Mutating a nanobody against an Rrf2 family transcriptional regulator

The starting design is a 112-residue nanobody that sits across helices and loops of an Rrf2 family transcriptional regulator from Ktedonobacterales.

Target sequence: MDSHLLANTGWFRIAVQSLVLLAETDGLCKSATIAQELKAHATFLRRVMVSLVQAQIVEAREGRDGGYRLARPPESITLADVYRATRGVCQVEGSASRDISSNARVQQAFSEITCEIEHSFLALLERYTIASLMEKTPNPLNMN

Starting nanobody: EVQLVESGGGLVQAGGSLRLSCVASGISIGGFSMAWYRQPPGNERDWVATINAVGTFYADSVKGRFTVSRDNAKNTLYLQMNSLEPEDTATYYCWDFYALIWGQGTLVTVSS

The predicted pose of the binder on its target:
Amino acid sequence: MDSHLLANTGWFRIAVQSLVLLAETDGLCKSATIAQELKAHATFLRRVMVSLVQAQIVEAREGRDGGYRLARPPESITLADVYRATRGVCQVEGSASRDISSNARVQQAFSEITCEIEHSFLALLERYTIASLMEKTPNPLNMN
Amino acid sequence: EVQLVESGGGLVQAGGSLRLSCVASGISIGGFSMAWYRQPPGNERDWVATINAVGTFYADSVKGRFTVSRDNAKNTLYLQMNSLEPEDTATYYCWDFYALIWGQGTLVTVSS
Repeated sequence: MDSHLLANTGWFRIAVQSLVLLAETDGLCKSATIAQELKAHATFLRRVMVSLVQAQIVEAREGRDGGYRLARPPESITLADVYRATRGVCQVEGSASRDISSNARVQQAFSEITCEIEHSFLALLERYTIASLMEKTPNPLNMN
Repeated sequence: EVQLVESGGGLVQAGGSLRLSCVASGISIGGFSMAWYRQPPGNERDWVATINAVGTFYADSVKGRFTVSRDNAKNTLYLQMNSLEPEDTATYYCWDFYALIWGQGTLVTVSS
């Protein structure tokens, strides 16, 4: 099993949870607050937020009054967007080895199969948004 | 290689219309998320519109005036901009959420 396919599931989970929290928060939210609410290490949470900013999912405001907010409405942010942002998707491109050994060919074929699986997984994730998760998990504060 | 190339920008009078195009090569633009952003002179890049498998979404400042669409046969993303205002003056960029790349931008200038 290509560990890339399964690696960083914690990154994906924390990213999704962070985005739900941001969607439920008016205004900017500091990384320390997000880390506290999710019971995540602050350094790890910051790395996740950097990836989300680079992927245009989250906006960061610097300074003492800074923090994070969603860059787009939660109904426009698919789980596929988040997955792609928190990990590299398979890159079975022209890095084909100049070594034509049978082992190199098997590695290439295996990579192509696992990439196909990952793309199918992403296609499923395209159907769900941060907003759809909020519909399934109403904010406890609003349930009263 | 994967490229996004924007075109269709230019000078237009307030109240006018333009259609921007973003031609993708090296990837299929299918159902994955793509977006338009704009960078007004001296300002940061702002989100304008997104199209994905779920639907189309717009910033409040452009709702009702702009329409994002795509033509999978031509591998092209479009932004139809109507009722243009001087405040719409910016360089417009195409963004692809799968490839995580920007296009080079196309300048739109709206004069009063």

Numbering is sequential along each chain, without an antibody scheme. In the binder's first binding loop, CDR1, F32 lies against target L122 and E126, and S33 hydrogen-bonds to target D81. CDR2 covers target E75, S76, T78, E126 and T129. CDR3 stretches from target A55 and Q56 to R84, V89 and H119, while framework aromatics add support. All structures, and every gain, loss or tie in binding, are computed rather than measured. Each mutant is made from the baseline, the best design so far, and compared with it.

1. If F57Y+L100I were built, would it bind better than the baseline? Result: Probably not; it is predicted to fall short. Y57 adds a hydrogen bond to the backbone of target E75, while I100 in CDR3 keeps target A55 but leaves R84. The pair does not reveal which mutation is costly.

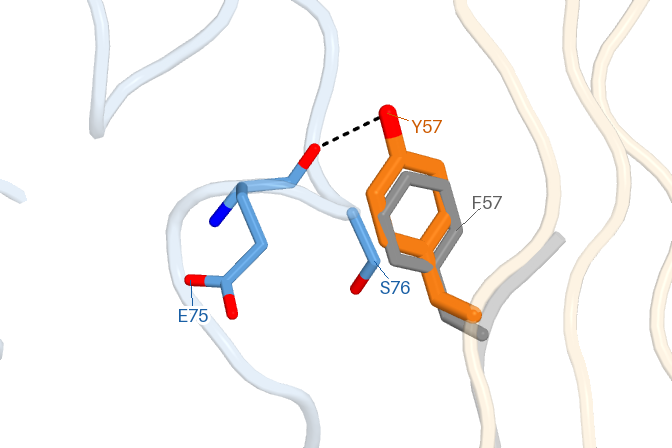
F57Y beside target E75 and S76, with the old side chain gray, the new one orange and target residues blue. The close-ups each come from a single predicted structure, whose polar contacts are dashed; a bond that most other predictions lack is treated as absent in the text.

2. In which direction does S33T+Y98F shift affinity? Result: Sharply downward in the prediction, with no reliable placement of the binder. T33 adds a methyl group by target D81, and F98 in CDR3 lacks the hydroxyl for hydrogen bonding to target H119. Either could be responsible.

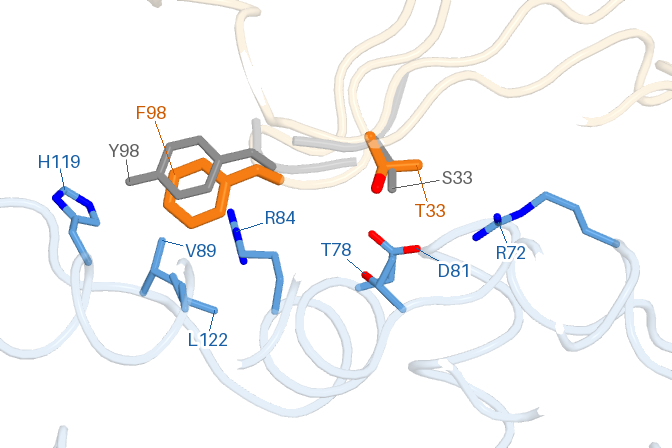
S33T+Y98F laid onto the baseline's pose, near target D81, R84, V89 and H119.

3. What does A99S+L100Q do to binding? Result: It greatly weakens predicted binding, and the binder's position becomes uncertain. In the baseline, A99 grazes target R84 and L100 rests on target A55 and R84. Both CDR3 positions turn polar together, so their effects cannot be separated.

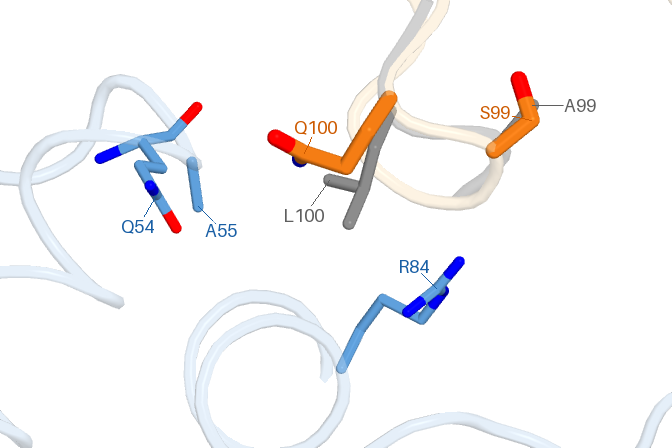
A99S+L100Q laid onto the baseline's pose, near target Q54, A55 and R84.

4. Is binding preserved in F32Y+F97M? Result: It is predicted to be preserved and improved. In CDR3, M97 trades phenylalanine's contacts with target Q56 and R72 for A55 and D81. Y32 leaves target L122 and only brushes E126. Flexible methionine may fit where a rigid ring cannot, though neither mutation is tested alone. This mutant becomes the baseline.

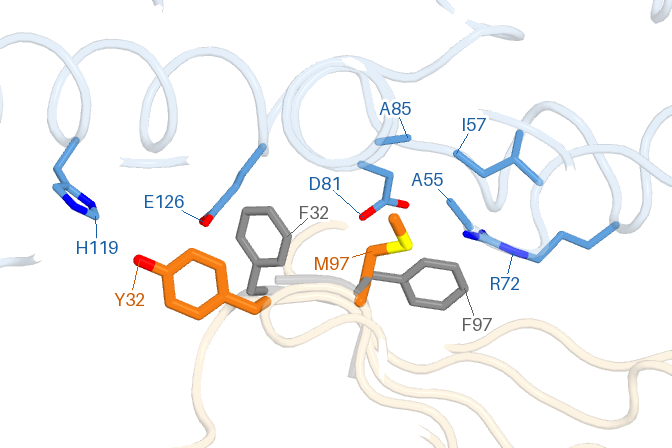
F32Y+F97M among target A55, R72, D81 and E126.

5. Does S33G lose affinity? Result: Yes, computed affinity falls. Glycine cannot make serine's side-chain hydrogen bond to target D81. Binder N52 also leaves target T78, and M97 shifts from target A55 and D81 to R72, although Y98 regains a bond to target H119. The serine probably helps hold the loops in register.

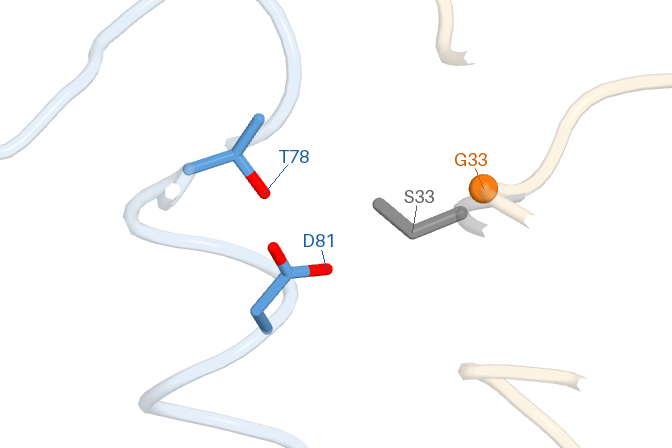
S33G beside target T78 and D81.

6. Would ordering F57Y give a better binder than the baseline? Result: No, a worse one is expected. The CDR2 ring still lies on target E75 and S76 and adds a hydrogen bond to the E75 backbone. That bond may not repay the cost of stripping water from the hydroxyl.

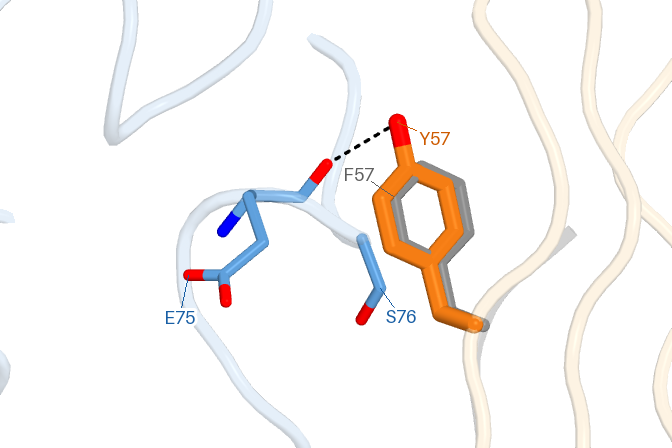
F57Y against target E75 and S76.

7. If F57L+L100Y were built, would it beat the baseline? Result: Probably not; predicted binding falls far short, with no dependable bound arrangement. L57 removes the flat ring from target E75 and S76, and Y100 brings a larger group toward target A55 and R84. Lost packing and crowding are both plausible.

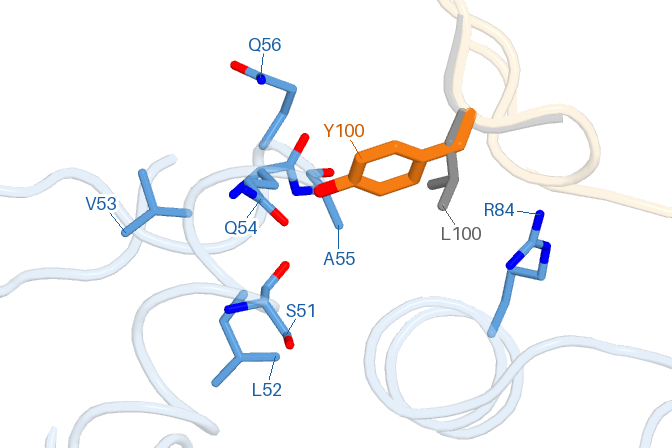
L100Y laid onto the baseline's pose, near target Q54, A55, Q56 and R84.

8. Which way does M97F+A99S move affinity? Result: Predicted affinity drops steeply. F97 returns to target Q56 and R72, giving up A55 and D81, while S99 skims target R84 as alanine does. This fits a preference for methionine, but A99S appears in mutant 3 too and may carry a cost the contacts do not show.

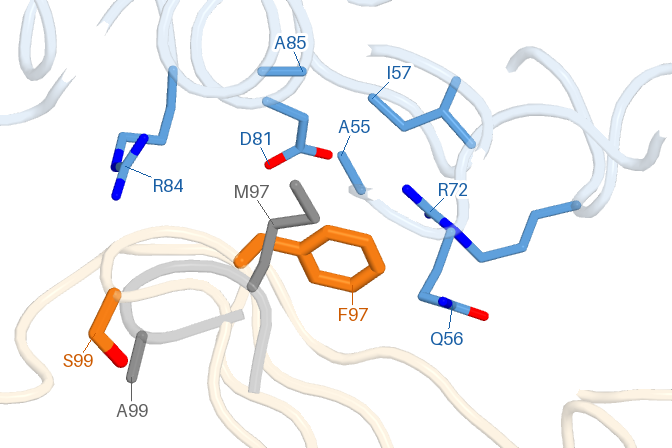
M97F+A99S among target A55, Q56, R72, D81 and R84.

9. What does Y98W+L100R do to binding? Result: Modelled binding is much weaker, and no trustworthy pose emerges. In the baseline, Y98 touches target V89 and bonds through its backbone to target R84, which L100 also contacts. Tryptophan may be too bulky here, or R100 may repel that positively charged arginine.

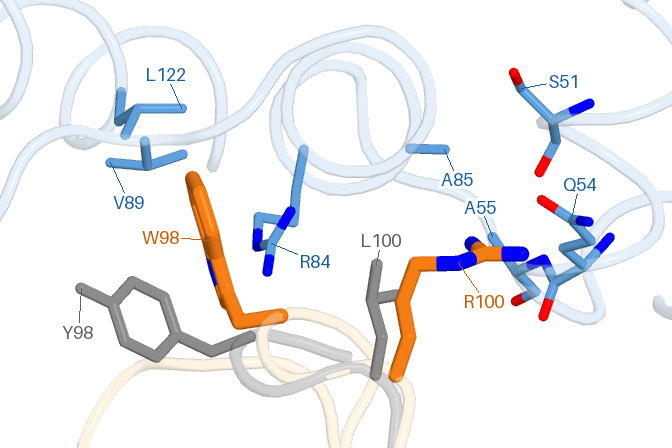
Y98W+L100R laid onto the baseline's pose, near target A55, R84 and V89.

10. Is binding preserved in V54I+L100I? Result: No, it is predicted to be greatly reduced. I54 in CDR2 keeps target T129 and adds R127, and binder E44 gains a salt bridge to target R61. I100 leaves target A55 and only grazes Q54 and R84. Isoleucine's branch near the backbone may fit position 100 poorly, though V54I could share the cost.

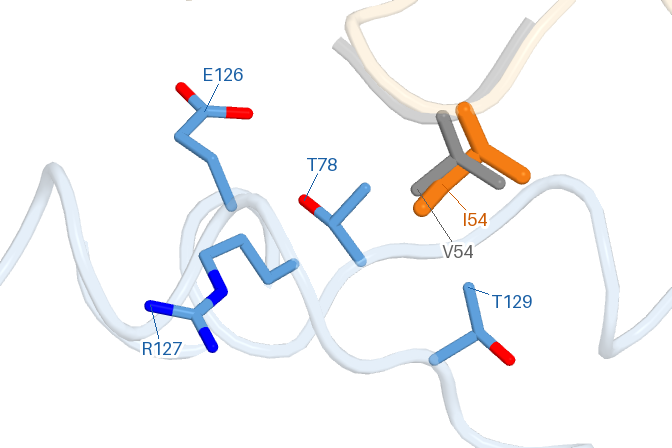
V54I near target T78, E126, R127 and T129.

11. Does W95L lose affinity? Result: Yes, the computed loss is large, and the binder cannot be placed with confidence. In the baseline, this CDR3 tryptophan covers target A55 and Q56. Leucine is probably too small to replace its broad ring.

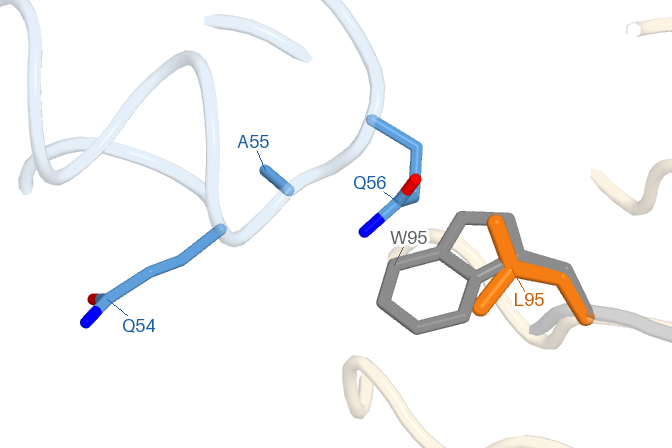
W95L laid onto the baseline's pose, near target Q54, A55 and Q56.

12. Would ordering T50N+Y98V give a better binder? Result: No, a far worse one is predicted, with its pose in doubt. N50 puts an amide where CDR2 lightly touches target R72 and S76. V98 removes the ring that meets target V89, which may matter, although the pair leaves the cause open.

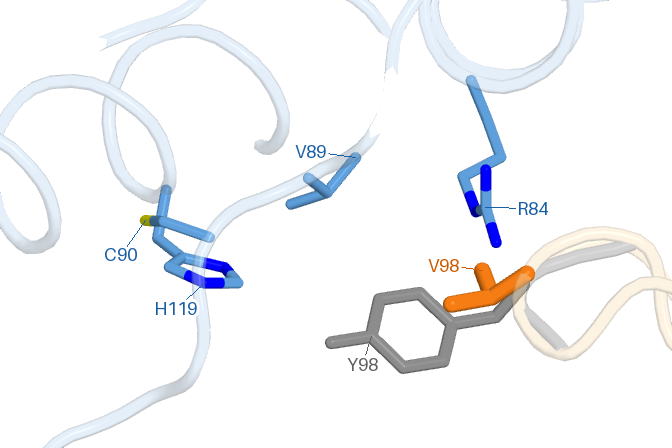
Y98V laid onto the baseline's pose, near target R84, V89 and H119.

13. If G31R+Y32F were built, would it beat the baseline? Result: Most likely, yes; predicted binding improves. Both old CDR1 residues only brush target E126. R31 now forms a salt bridge with it and hydrogen-bonds to target H119, while F32 settles against target A80, R84 and L122. Charge pairing and nonpolar packing together seem to outweigh binder Y37's lost bond to the backbone of target Q56. Both mutations join the baseline.

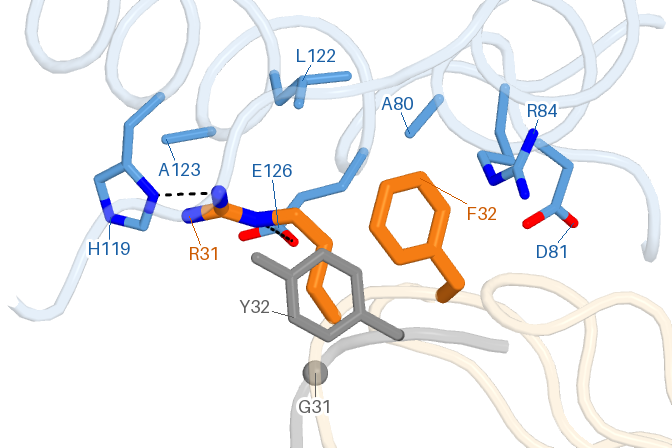
G31R+Y32F among target A80, R84, H119, L122 and E126.

14. In which direction does T50I shift affinity? Result: Upward, according to the prediction. Threonine scarcely reaches target R72 and S76, whereas isoleucine presses against both, and framework W47 gives up its contact with R72. The larger nonpolar side chain probably fills spare room beside CDR2. This mutant becomes the baseline.

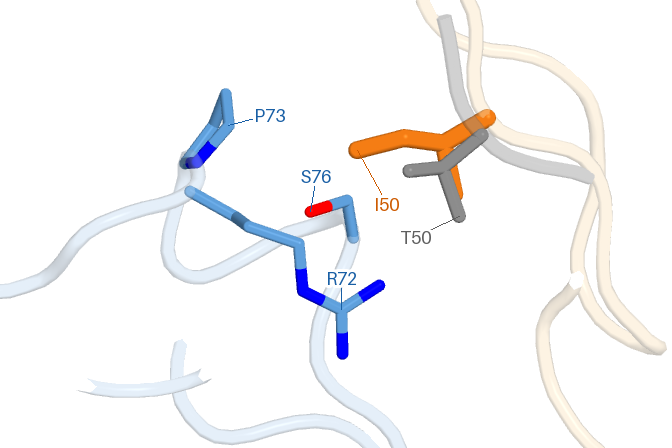
T50I beside target R72, P73 and S76.

15. What does L100Q do to binding? Result: Nothing notable; predicted binding holds steady, and the baseline keeps leucine. Q100 retains target A55 but loses R84, while binder Y98 gains a hydrogen bond to target Q91. This tolerance casts suspicion on A99S in mutant 3, although the baselines differ.

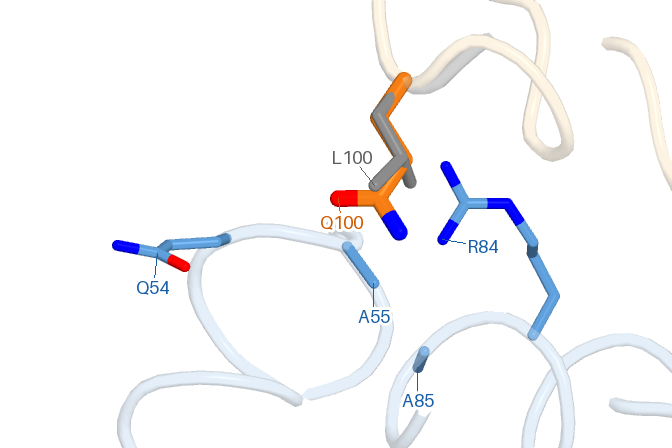
L100Q near target Q54, A55, R84 and A85.

16. Is binding preserved in F32I+F57T? Result: No, modelled binding is much reduced. I32 loses target A80 and L122 and hardly reaches R84, while T57 trades target E75 for P73. Binder R31 loses its hydrogen bond to target H119, and the backbones of binder S33 and Y98 lose theirs to target D81 and R84. Removing both rings appears to loosen the wider interface.

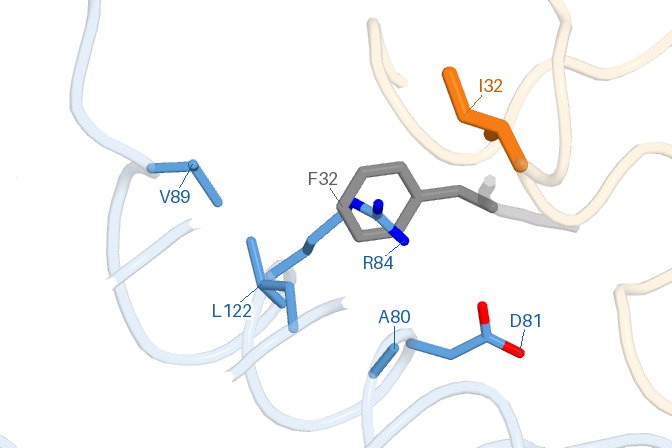
F32I among target A80, D81, R84 and L122.

The best design overall is mutant 14, which differs from the start by G31R+T50I+F97M. It is predicted to bind far better than the start, with a confidently modelled interface.

Final nanobody: EVQLVESGGGLVQAGGSLRLSCVASGISIGRFSMAWYRQPPGNERDWVAIINAVGTFYADSVKGRFTVSRDNAKNTLYLQMNSLEPEDTATYYCWDMYALIWGQGTLVTVSS

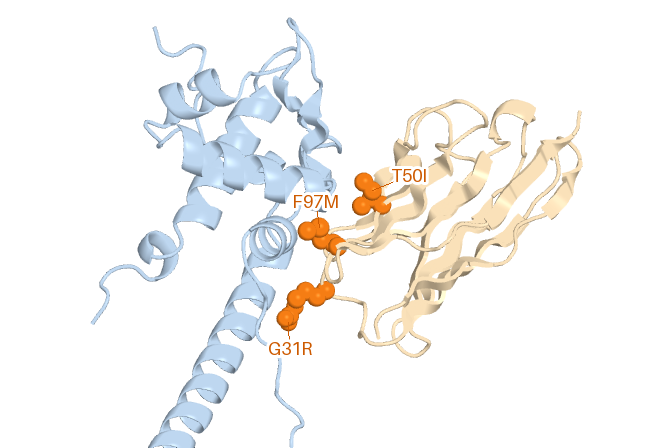
The final complex, with the target pale blue, the binder pale orange and the side chains from G31R+T50I+F97M as orange spheres.

Against this target, the predictions favor a CDR1 with arginine at 31 to reach target E126 and H119, together with phenylalanine at 32 against target A80, R84 and L122. They also favor serine at 33 for hydrogen bonding to target D81. In CDR2, they favor nonpolar isoleucine at 50 by target R72 and S76, and a ring without a hydroxyl at 57 over target E75 and S76.

In CDR3, the favored set is a broad tryptophan at 95 on target A55 and Q56, a flexible methionine at 97 among target A55, I57, D81, R84 and A85, and tyrosine at 98 by target R84 and V89. Position 100 accepts leucine or glutamine.

The predictions argue directly against S33G, F57Y and W95L. They also discourage S33T, A99S, V54I, replacing Y98, removing the rings at 32 and 57, and placing isoleucine, tyrosine or arginine at 100, though that evidence comes only from paired mutations.